Designing a minibinder against NsrR

The target was the HTH-type transcriptional repressor NsrR from Alphaproteobacteria: MLSMKGKYGLKAMCHLAGLPEGQVVQSSEIADANSISKKFLDAILADLRHAGFVHARKGRGGGYCLTRPAEDIMVGHVLRVLDGPLAPIHCASRTAYHRCHDCPDENACSVRLTMLDVREAIASVLDTRSIASMRQMAEAEESEKIAALHVS

The starting minibinder had this sequence: NRLEDLERLARLFLEYMERLIEAFENGEDEETAREIRRQFAHEFDDEFEDNDDDDIMRLYELFAEQFDEMEEINERRRRRQ

The predicted pose of the binder on its target:
Amino acid sequence: MLSMKGKYGLKAMCHLAGLPEGQVVQSSEIADANSISKKFLDAILADLRHAGFVHARKGRGGGYCLTRPAEDIMVGHVLRVLDGPLAPIHCASRTAYHRCHDCPDENACSVRLTMLDVREAIASVLDTRSIASMRQMAEAEESEKIAALHVS
Amino acid sequence: NRLEDLERLARLFLEYMERLIEAFENGEDEETAREIRRQFAHEFDDEFEDNDDDDIMRLYELFAEQFDEMEEINERRRRRQ
């Protein structure tokens, strides 16, 4: 399951991906655009900066921007920083594992084995989906909405 | 103290969730919902500016999730009407 930290971390990355080259934006602007706490967002941006996905420019006129082109930043890499390993259930997770009492052998548990396949499928999609591609999907959806309004 | 801070955050959340539910019941638009949530976020930031307690941030995160879920419920309701 995608956490709120992961969800809003991706939204912040998309916001930064839309900036004109050389520009930065303050975290308060990103927080307001996404209707979330600046305190919460600042914690997310700190993690993203530590991982090398964003730059923070200090001083007057400072703010945040991406460290490299959005097409070179993969969604799965960002989520691993913010949410850790992509595990859909606890028995397929190393960090939050909880064994099912009905399972005599977790290595042979059909539910766990199925969820491991789901995790691999999720990772394969997210590791090939760039922030730029994700943002382009949102822009295409908005263009369809605008076209629909004109047809009325 | 820590318990008082958690209670304050819970009361703040309930106030804004009630406003959001009322806005949805009145058929108000998406921009109104975003403004209600923005106001909650601003009050959280103001009330807890110097609070570094992980439990406060965790509780805020849970409350933000409840706002997201309520908006999803309302969106599905509108689509079926």
């Amino acid at each position: 399951m995608l956490s709120m930290k992961g969800k809003y971390g991706l939204k912040a990355m998309c916001h930064l991906a839309g900036l004109p080259e050389g520009q930065v934006v303050q975290s308060s602007e990103i927080a307001d655009a996404n209707s979330i706490s600046k305190k919460f967002l600042d914690a997310i941006l700190a993690d993203l900066r530590h991982a090398g996905f964003v730059h923070a420019r200090k001083g007057r006129g400072g703010g945040y921007c991406l460290t490299r082109p959005a097409e070179d930043i993969m969604v799965g890499h960002v989520l691993r920083v913010l949410d850790g390993p992509l595990a859909p259930i606890h028995c397929a997770s190393r960090t939050a594992y909880h064994r099912c009492h009905d399972c005599p052998d977790e290595n042979a548990c059909s539910v766990r084995l199925t969820m491991l396949d789901v995790r691999e499928a999720i990772a394969s999609v997210l590791d090939t989906r760039s922030i730029a591609s994700m943002r382009q999907m949102a822009e295409a959806e908005e263009s369809e909405k605008i076209a629909a309004l004109h047809v009325s | 103290n820590r318990l008082e801070d958690l209670e304050r955050l819970a009361r703040l959340f309930l106030e804004y969730m009630e406003r959001l539910i009322e806005a949805f019941e009145n058929g108000e638009d998406e921009e109104t919902a975003r403004e209600i949530r923005r106001q909650f976020a601003h009050e959280f930031d103001d009330e807890f500016e110097d609070n570094d307690d992980d439990d406060i941030m965790r509780l805020y995160e849970l409350f933000a999730e409840q706002f997201d879920e309520m908006e999803e419920i309302n969106e599905r309701r509108r689509r079926r009407q």

All structures and binding outcomes here are computed predictions, and none was measured in an assay.

The first design made the swap Y60E in binder helix 3. The tyrosine had hydrogen bonded to the backbone of target S37 and packed against S37 and F40. The variant was predicted to bind far less tightly than the parent sequence, and it had no reliable pose. Glutamate probably could neither reach as far as the tyrosine hydroxyl nor replace the ring against F40.

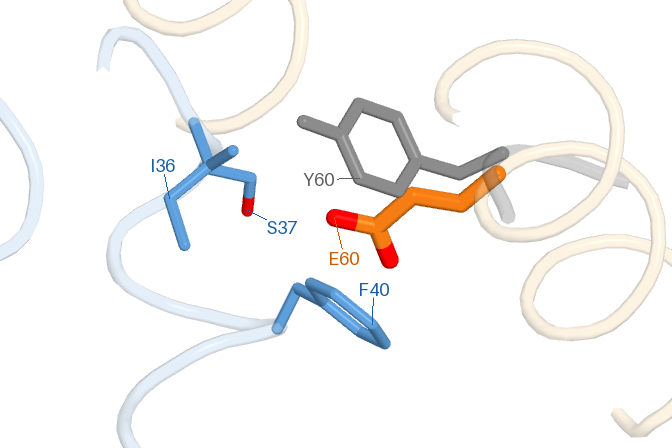
Y60E laid onto the earlier design's pose near target I36, S37 and F40, with the old side chain gray, the new one orange and target residues blue. Dashes in these pictures mark polar contacts in a single prediction; the description keeps to bonds found in a majority of the models.

R34L/H42F changed helix 2, where R34 had grazed target S35 and H42 had hydrogen bonded to target D32. Predicted binding was much weaker than the parent's, with no dependable placement on the target. Phenylalanine cannot hydrogen bond to D32, a plausible cost, though either swap could have been responsible.

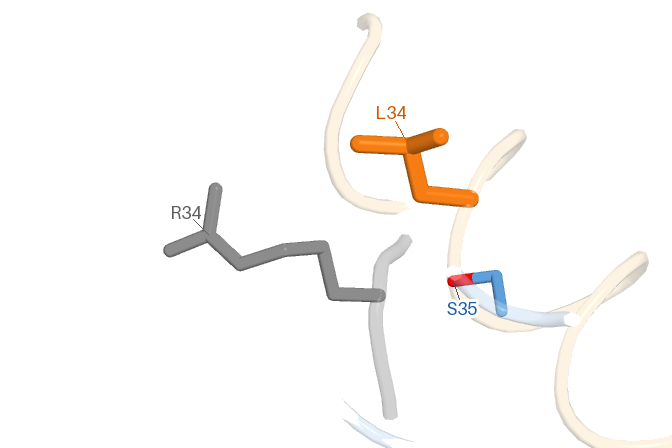
R34L beside target S35.

M57W replaced a helix 3 methionine that lay against target K39 and F40. The modelled interaction was greatly weakened, and the complex became uncertain. A flexible methionine can mold itself to its neighbors, whereas the large, rigid indole may not have fitted.

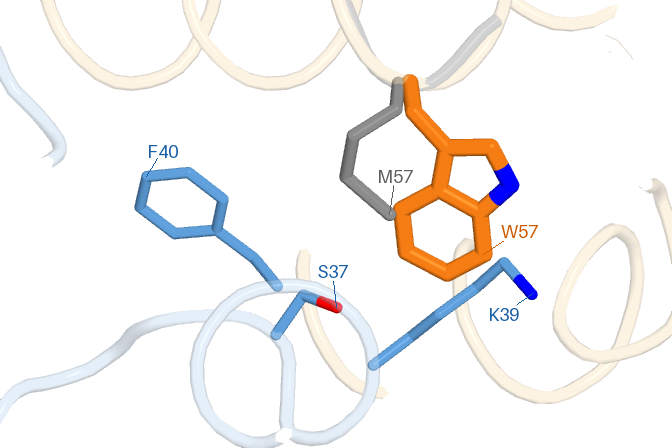
M57W laid onto the earlier design's pose near target S37, K39 and F40.

R38M/E65R altered both contacting helices. R38 in helix 2 had rested on target D32 and hydrogen bonded to its backbone, while E65 in helix 3 had touched target M4. This variant was expected to bind far less tightly than the parent, and no trustworthy pose emerged. Losing the arginine's hydrogen bond could have hurt, as could adding positive charge near the target's lysine-rich first helix.

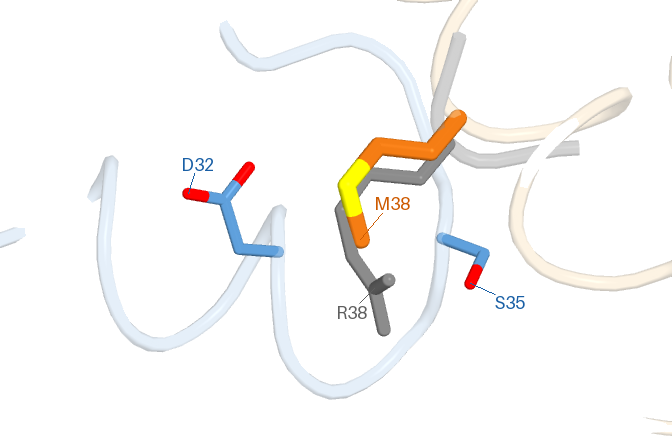
R38M near target D32 and S35.

D45E/D68V changed a pair of aspartates. D45 in helix 2 had packed against target S37 and K38, hydrogen bonding to S37 and to the backbone of K38 and K39. D68 in helix 3 had touched target M4, formed a salt bridge with K7 and hydrogen bonded to Y8. Computed binding fell far below the parent's, and the pose was unresolved. Glutamate keeps the charge, but its extra carbon may have misplaced the carboxylate, and valine offers no polar group at all. The two effects could not be separated.

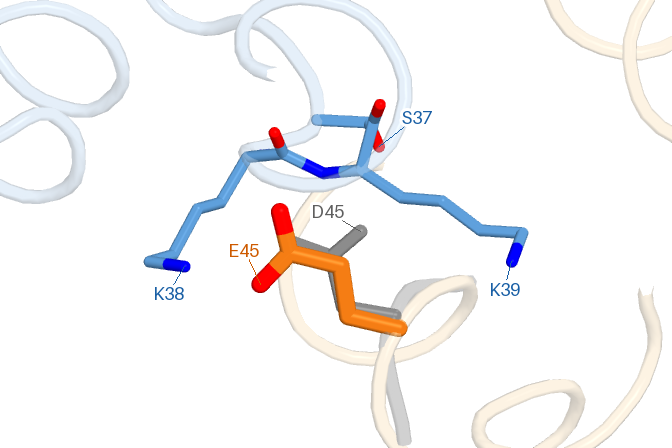
D45E laid onto the earlier design's pose near target S37, K38 and K39.

E18A changed a helix 1 residue with no lasting contact to the target. The predicted interaction was strengthened, and this design became the parent sequence. The alanine made no steady contact either, so contacts did not explain the gain. Alanine favors helices and may have steadied the binder's fold.

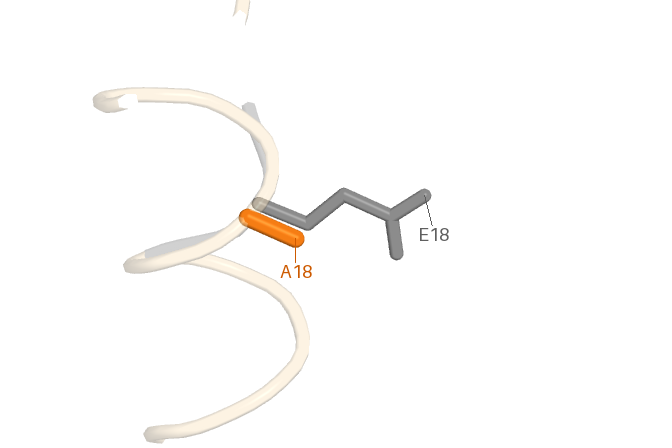
E18A, with no target residue close enough to be drawn.

D68F replaced the aspartate that paired with target K7 and hydrogen bonded to Y8. The variant was predicted to bind much less tightly than the new parent and could not be placed reliably. As the only swap, it showed that this position mattered, probably because a phenyl ring can supply neither polar interaction.

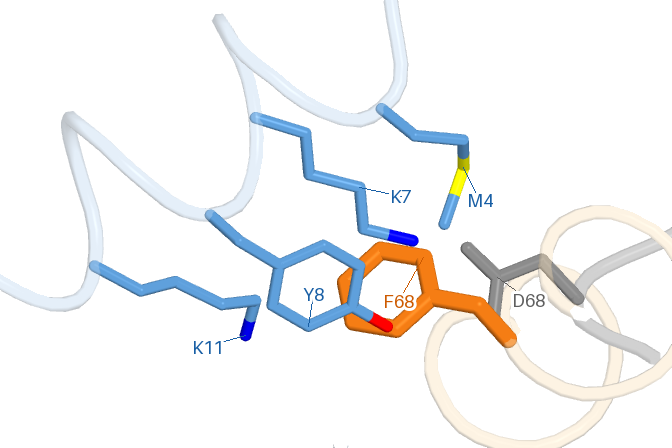
D68F laid onto the earlier design's pose near target M4, K7, Y8 and K11.

E30L changed a helix 2 glutamate that had no regular partner on the target. Modelled binding was far weaker than the parent's, with no convincing pose. No lost contact accounted for this, although the swap may have disturbed the binder's fold or surface charge.

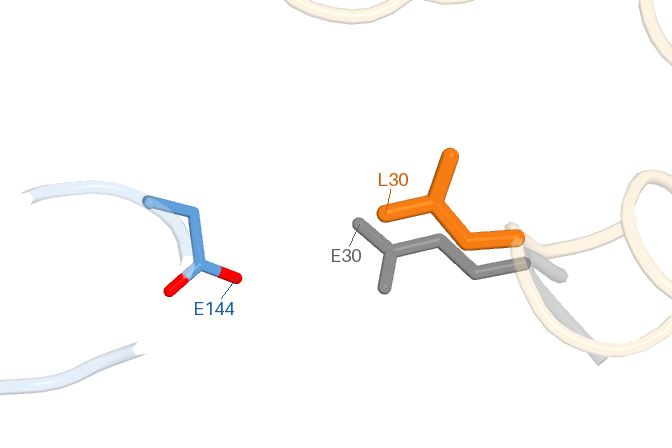
E30L laid onto the earlier design's pose near target E144.

M57L/D68F altered helix 3 at the methionine against target K39 and F40 and at the aspartate bonded to K7 and Y8. The computed interaction was sharply weakened, leaving the binder's position in doubt. D68F had done as much by itself, so this design said little about leucine at 57.

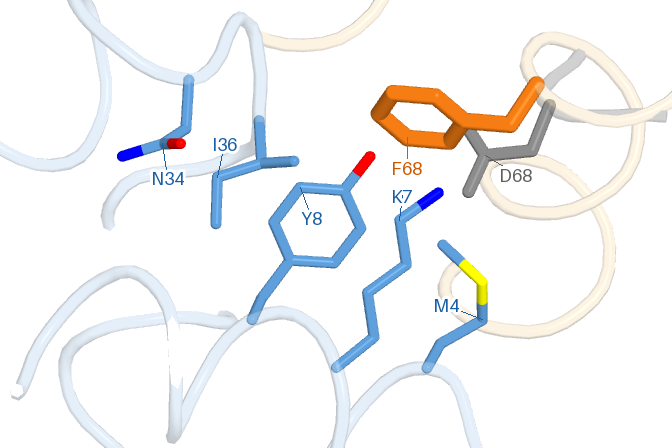
D68F laid onto the earlier design's pose near target M4, K7, Y8, N34 and I36.

R34K/R37M replaced two helix 2 arginines. Both had brushed target S35, and R37 had also brushed Y8. The variant was expected to bind more tightly than the parent, and it became the parent sequence, retaining E18A. K34 made a backbone hydrogen bond with S35, while M37 only grazed that serine. Elsewhere, binder R79 came near target K145, a pairing of like charges that was unlikely to help. Slimmer side chains may have let the helix settle against the S35 loop, but neither swap was tested alone.

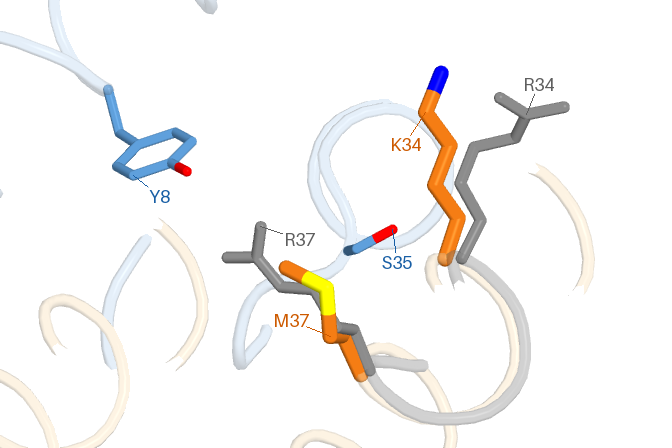
R34K and R37M near target Y8 and S35.

D68F was then made in this parent, where the aspartate formed a salt bridge with target K7 and both hydrogen bonded to and packed against Y8. Predicted binding was weaker than the parent's, though the drop was less severe than before. This time there was a pose, with the ring lying against target M4, Y8, S35 and I36. There was evidently room for it, but the added packing seemed not to repay the lost polar bonds.

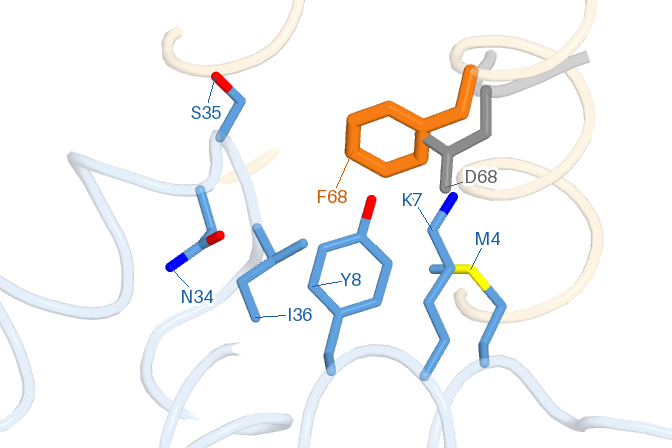
D68F among target M4, K7, Y8, N34, S35 and I36.

E25A/E65Q removed the charges of E25 in helix 1, which had no persistent target contact, and E65, which lay against target M4. The modelled interaction was greatly weakened, and no credible pose remained. The contacts offered little explanation, since glutamine is about the size of glutamate. Lost negative charge or an effect on the fold may have contributed.

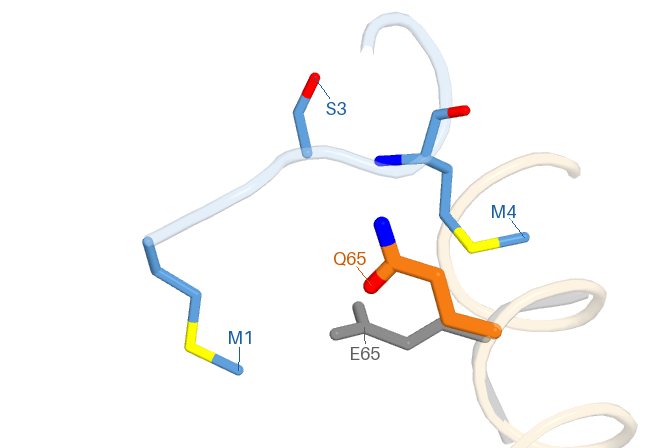
E65Q laid onto the earlier design's pose near target M1, S3 and M4.

E65Q/D68F changed the helix 3 residues facing target M4 and the K7 and Y8 pair, respectively. The variant was predicted to bind less tightly than the parent, much as D68F alone had in this background. Q65 kept the M4 contact, and F68 again packed against M4, Y8, S35 and I36. The missing polar bonds at 68 were probably enough to explain the loss. Glutamine at 65 was compatible with a pose here, which cast some suspicion on E25A in the previous design.

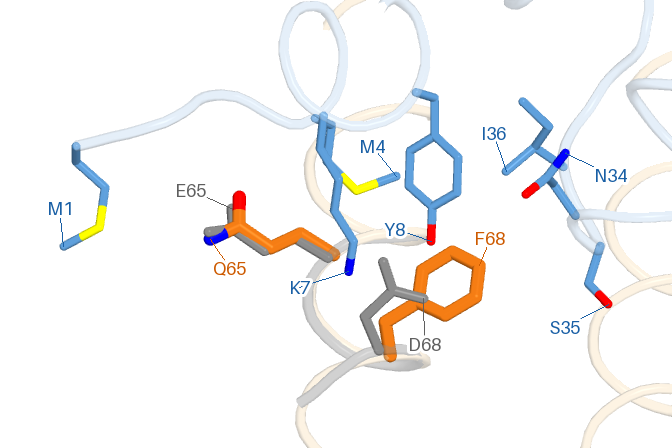
D68F and E65Q near target M1, M4, K7, Y8, N34, S35 and I36.

E61L replaced a helix 3 glutamate that rested on target F40. Computed binding was far weaker than the parent's, and the pose could not be trusted. Leucine might seem a natural partner for phenylalanine, so that contact did not explain the result. In the starting design E61 had also hydrogen bonded to the backbone of target K5, hinting that this site suited a polar tip.

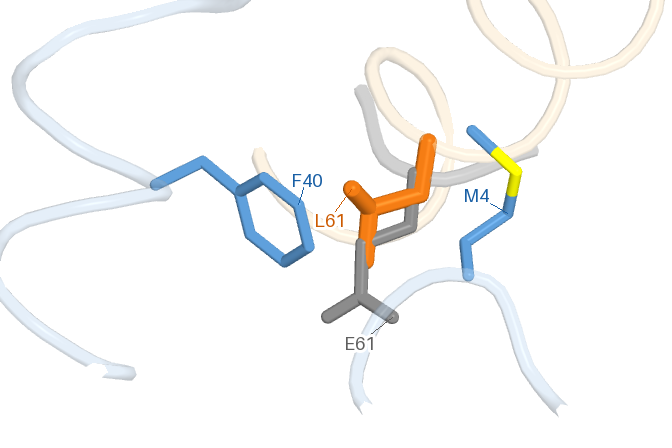
E61L near target M4 and F40.

L3A shortened a helix 1 residue that made no steady contact with the target. The predicted interaction was preserved, and the parent sequence was kept. Alanine also stayed clear of the target, and the leucine's bulk appeared dispensable.

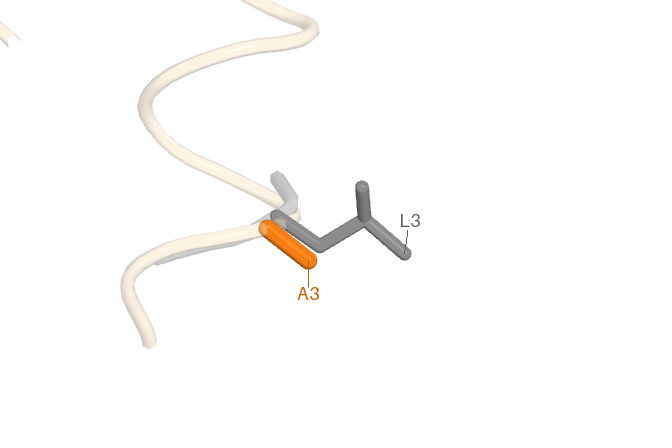
L3A, with no target residue close enough to be drawn.

K34R/Q66E restored arginine at 34, where lysine had made a backbone hydrogen bond with target S35, and changed a helix 3 glutamine with no stable target contact. The variant was expected to bind about as tightly as the parent, which was retained. R34 kept the bond, as suits a contact made through the backbone, and E66 found no partner. This suggested that R37M had mattered more than R34K earlier, although Q66E clouded the comparison.

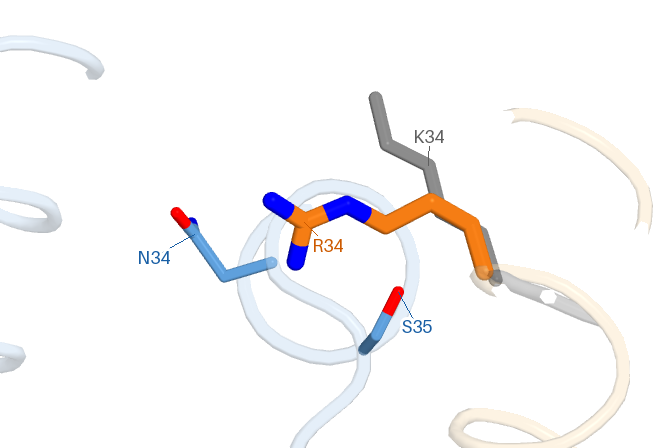
K34R beside target N34 and S35.

E65L/D68S replaced the glutamate against target M4 and the aspartate that engaged K7 and Y8. Modelled binding was far weaker than the parent's. L65 still packed on M4, and binder E61 gained contact with M4 and a hydrogen bond to the backbone of target K5. S68 hydrogen bonded to K7, but the salt bridge and the Y8 contacts were gone. A neutral serine was probably a poor substitute for the carboxylate, though E65L may have shared the blame.

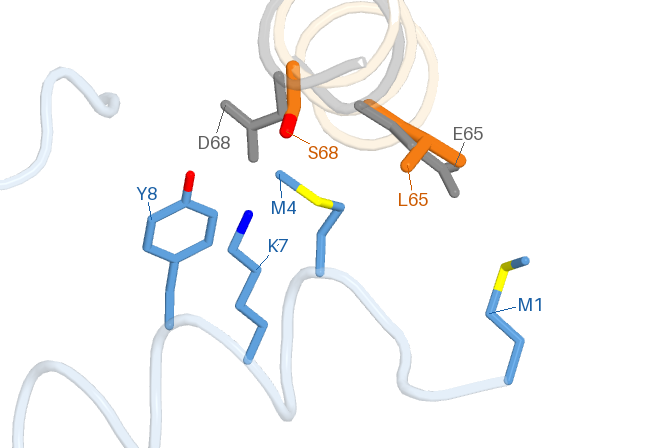
D68S and E65L near target M1, M4, K7 and Y8.

The best design overall carried E18A/R34K/R37M. It was predicted to bind far better than the starting design, and its interface was modelled with confidence.

Its sequence was: NRLEDLERLARLFLEYMARLIEAFENGEDEETAKEIMRQFAHEFDDEFEDNDDDDIMRLYELFAEQFDEMEEINERRRRRQ

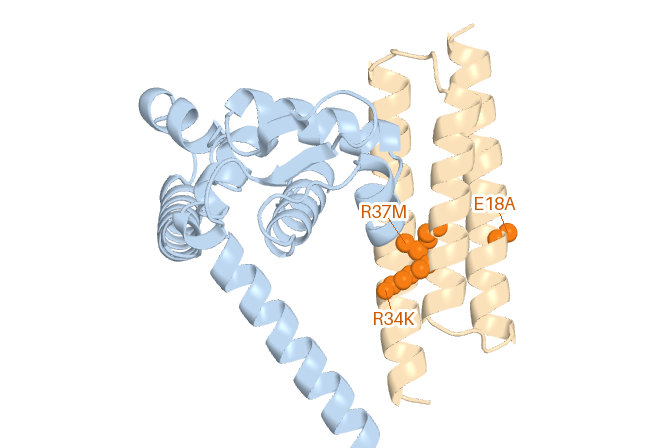
The whole final complex, with the target pale blue, the binder pale orange and the side chains that differ from the start as orange spheres.

The predictions favored a binder that met target residues S37 to F40 with both hydrogen bonds and close packing. Binder Y60 supplied a ring and a hydroxyl there, M57 a flexible nonpolar chain, and D45 a short carboxylate directed at S37 and the neighboring backbone. A41 and F44 added packing, and N51 and D52 engaged target K39, though these were never varied. On one flank, binder R38 and H42 hydrogen bonded to target D32, while position 34 reached S35 with either lysine or arginine. On the other, the predictions favored aspartate at 68 for target K7 and Y8, and glutamate at 61 beside F40. E65 lay against target M4. The support for D45, R38, H42 and E65 was less direct, since each was changed only alongside another swap.

The predictions argued against replacing these polar partners with hydrophobic side chains, even when packing increased, and against tryptophan at 57 or glutamate at 60. They favored keeping alanine at 18 and methionine at 37, which arrived with the gains while leaving the central contact residues intact. Positions without steady target contacts still needed care, since alanine was tolerated at 3 but leucine at 30 brought a large loss in predicted binding.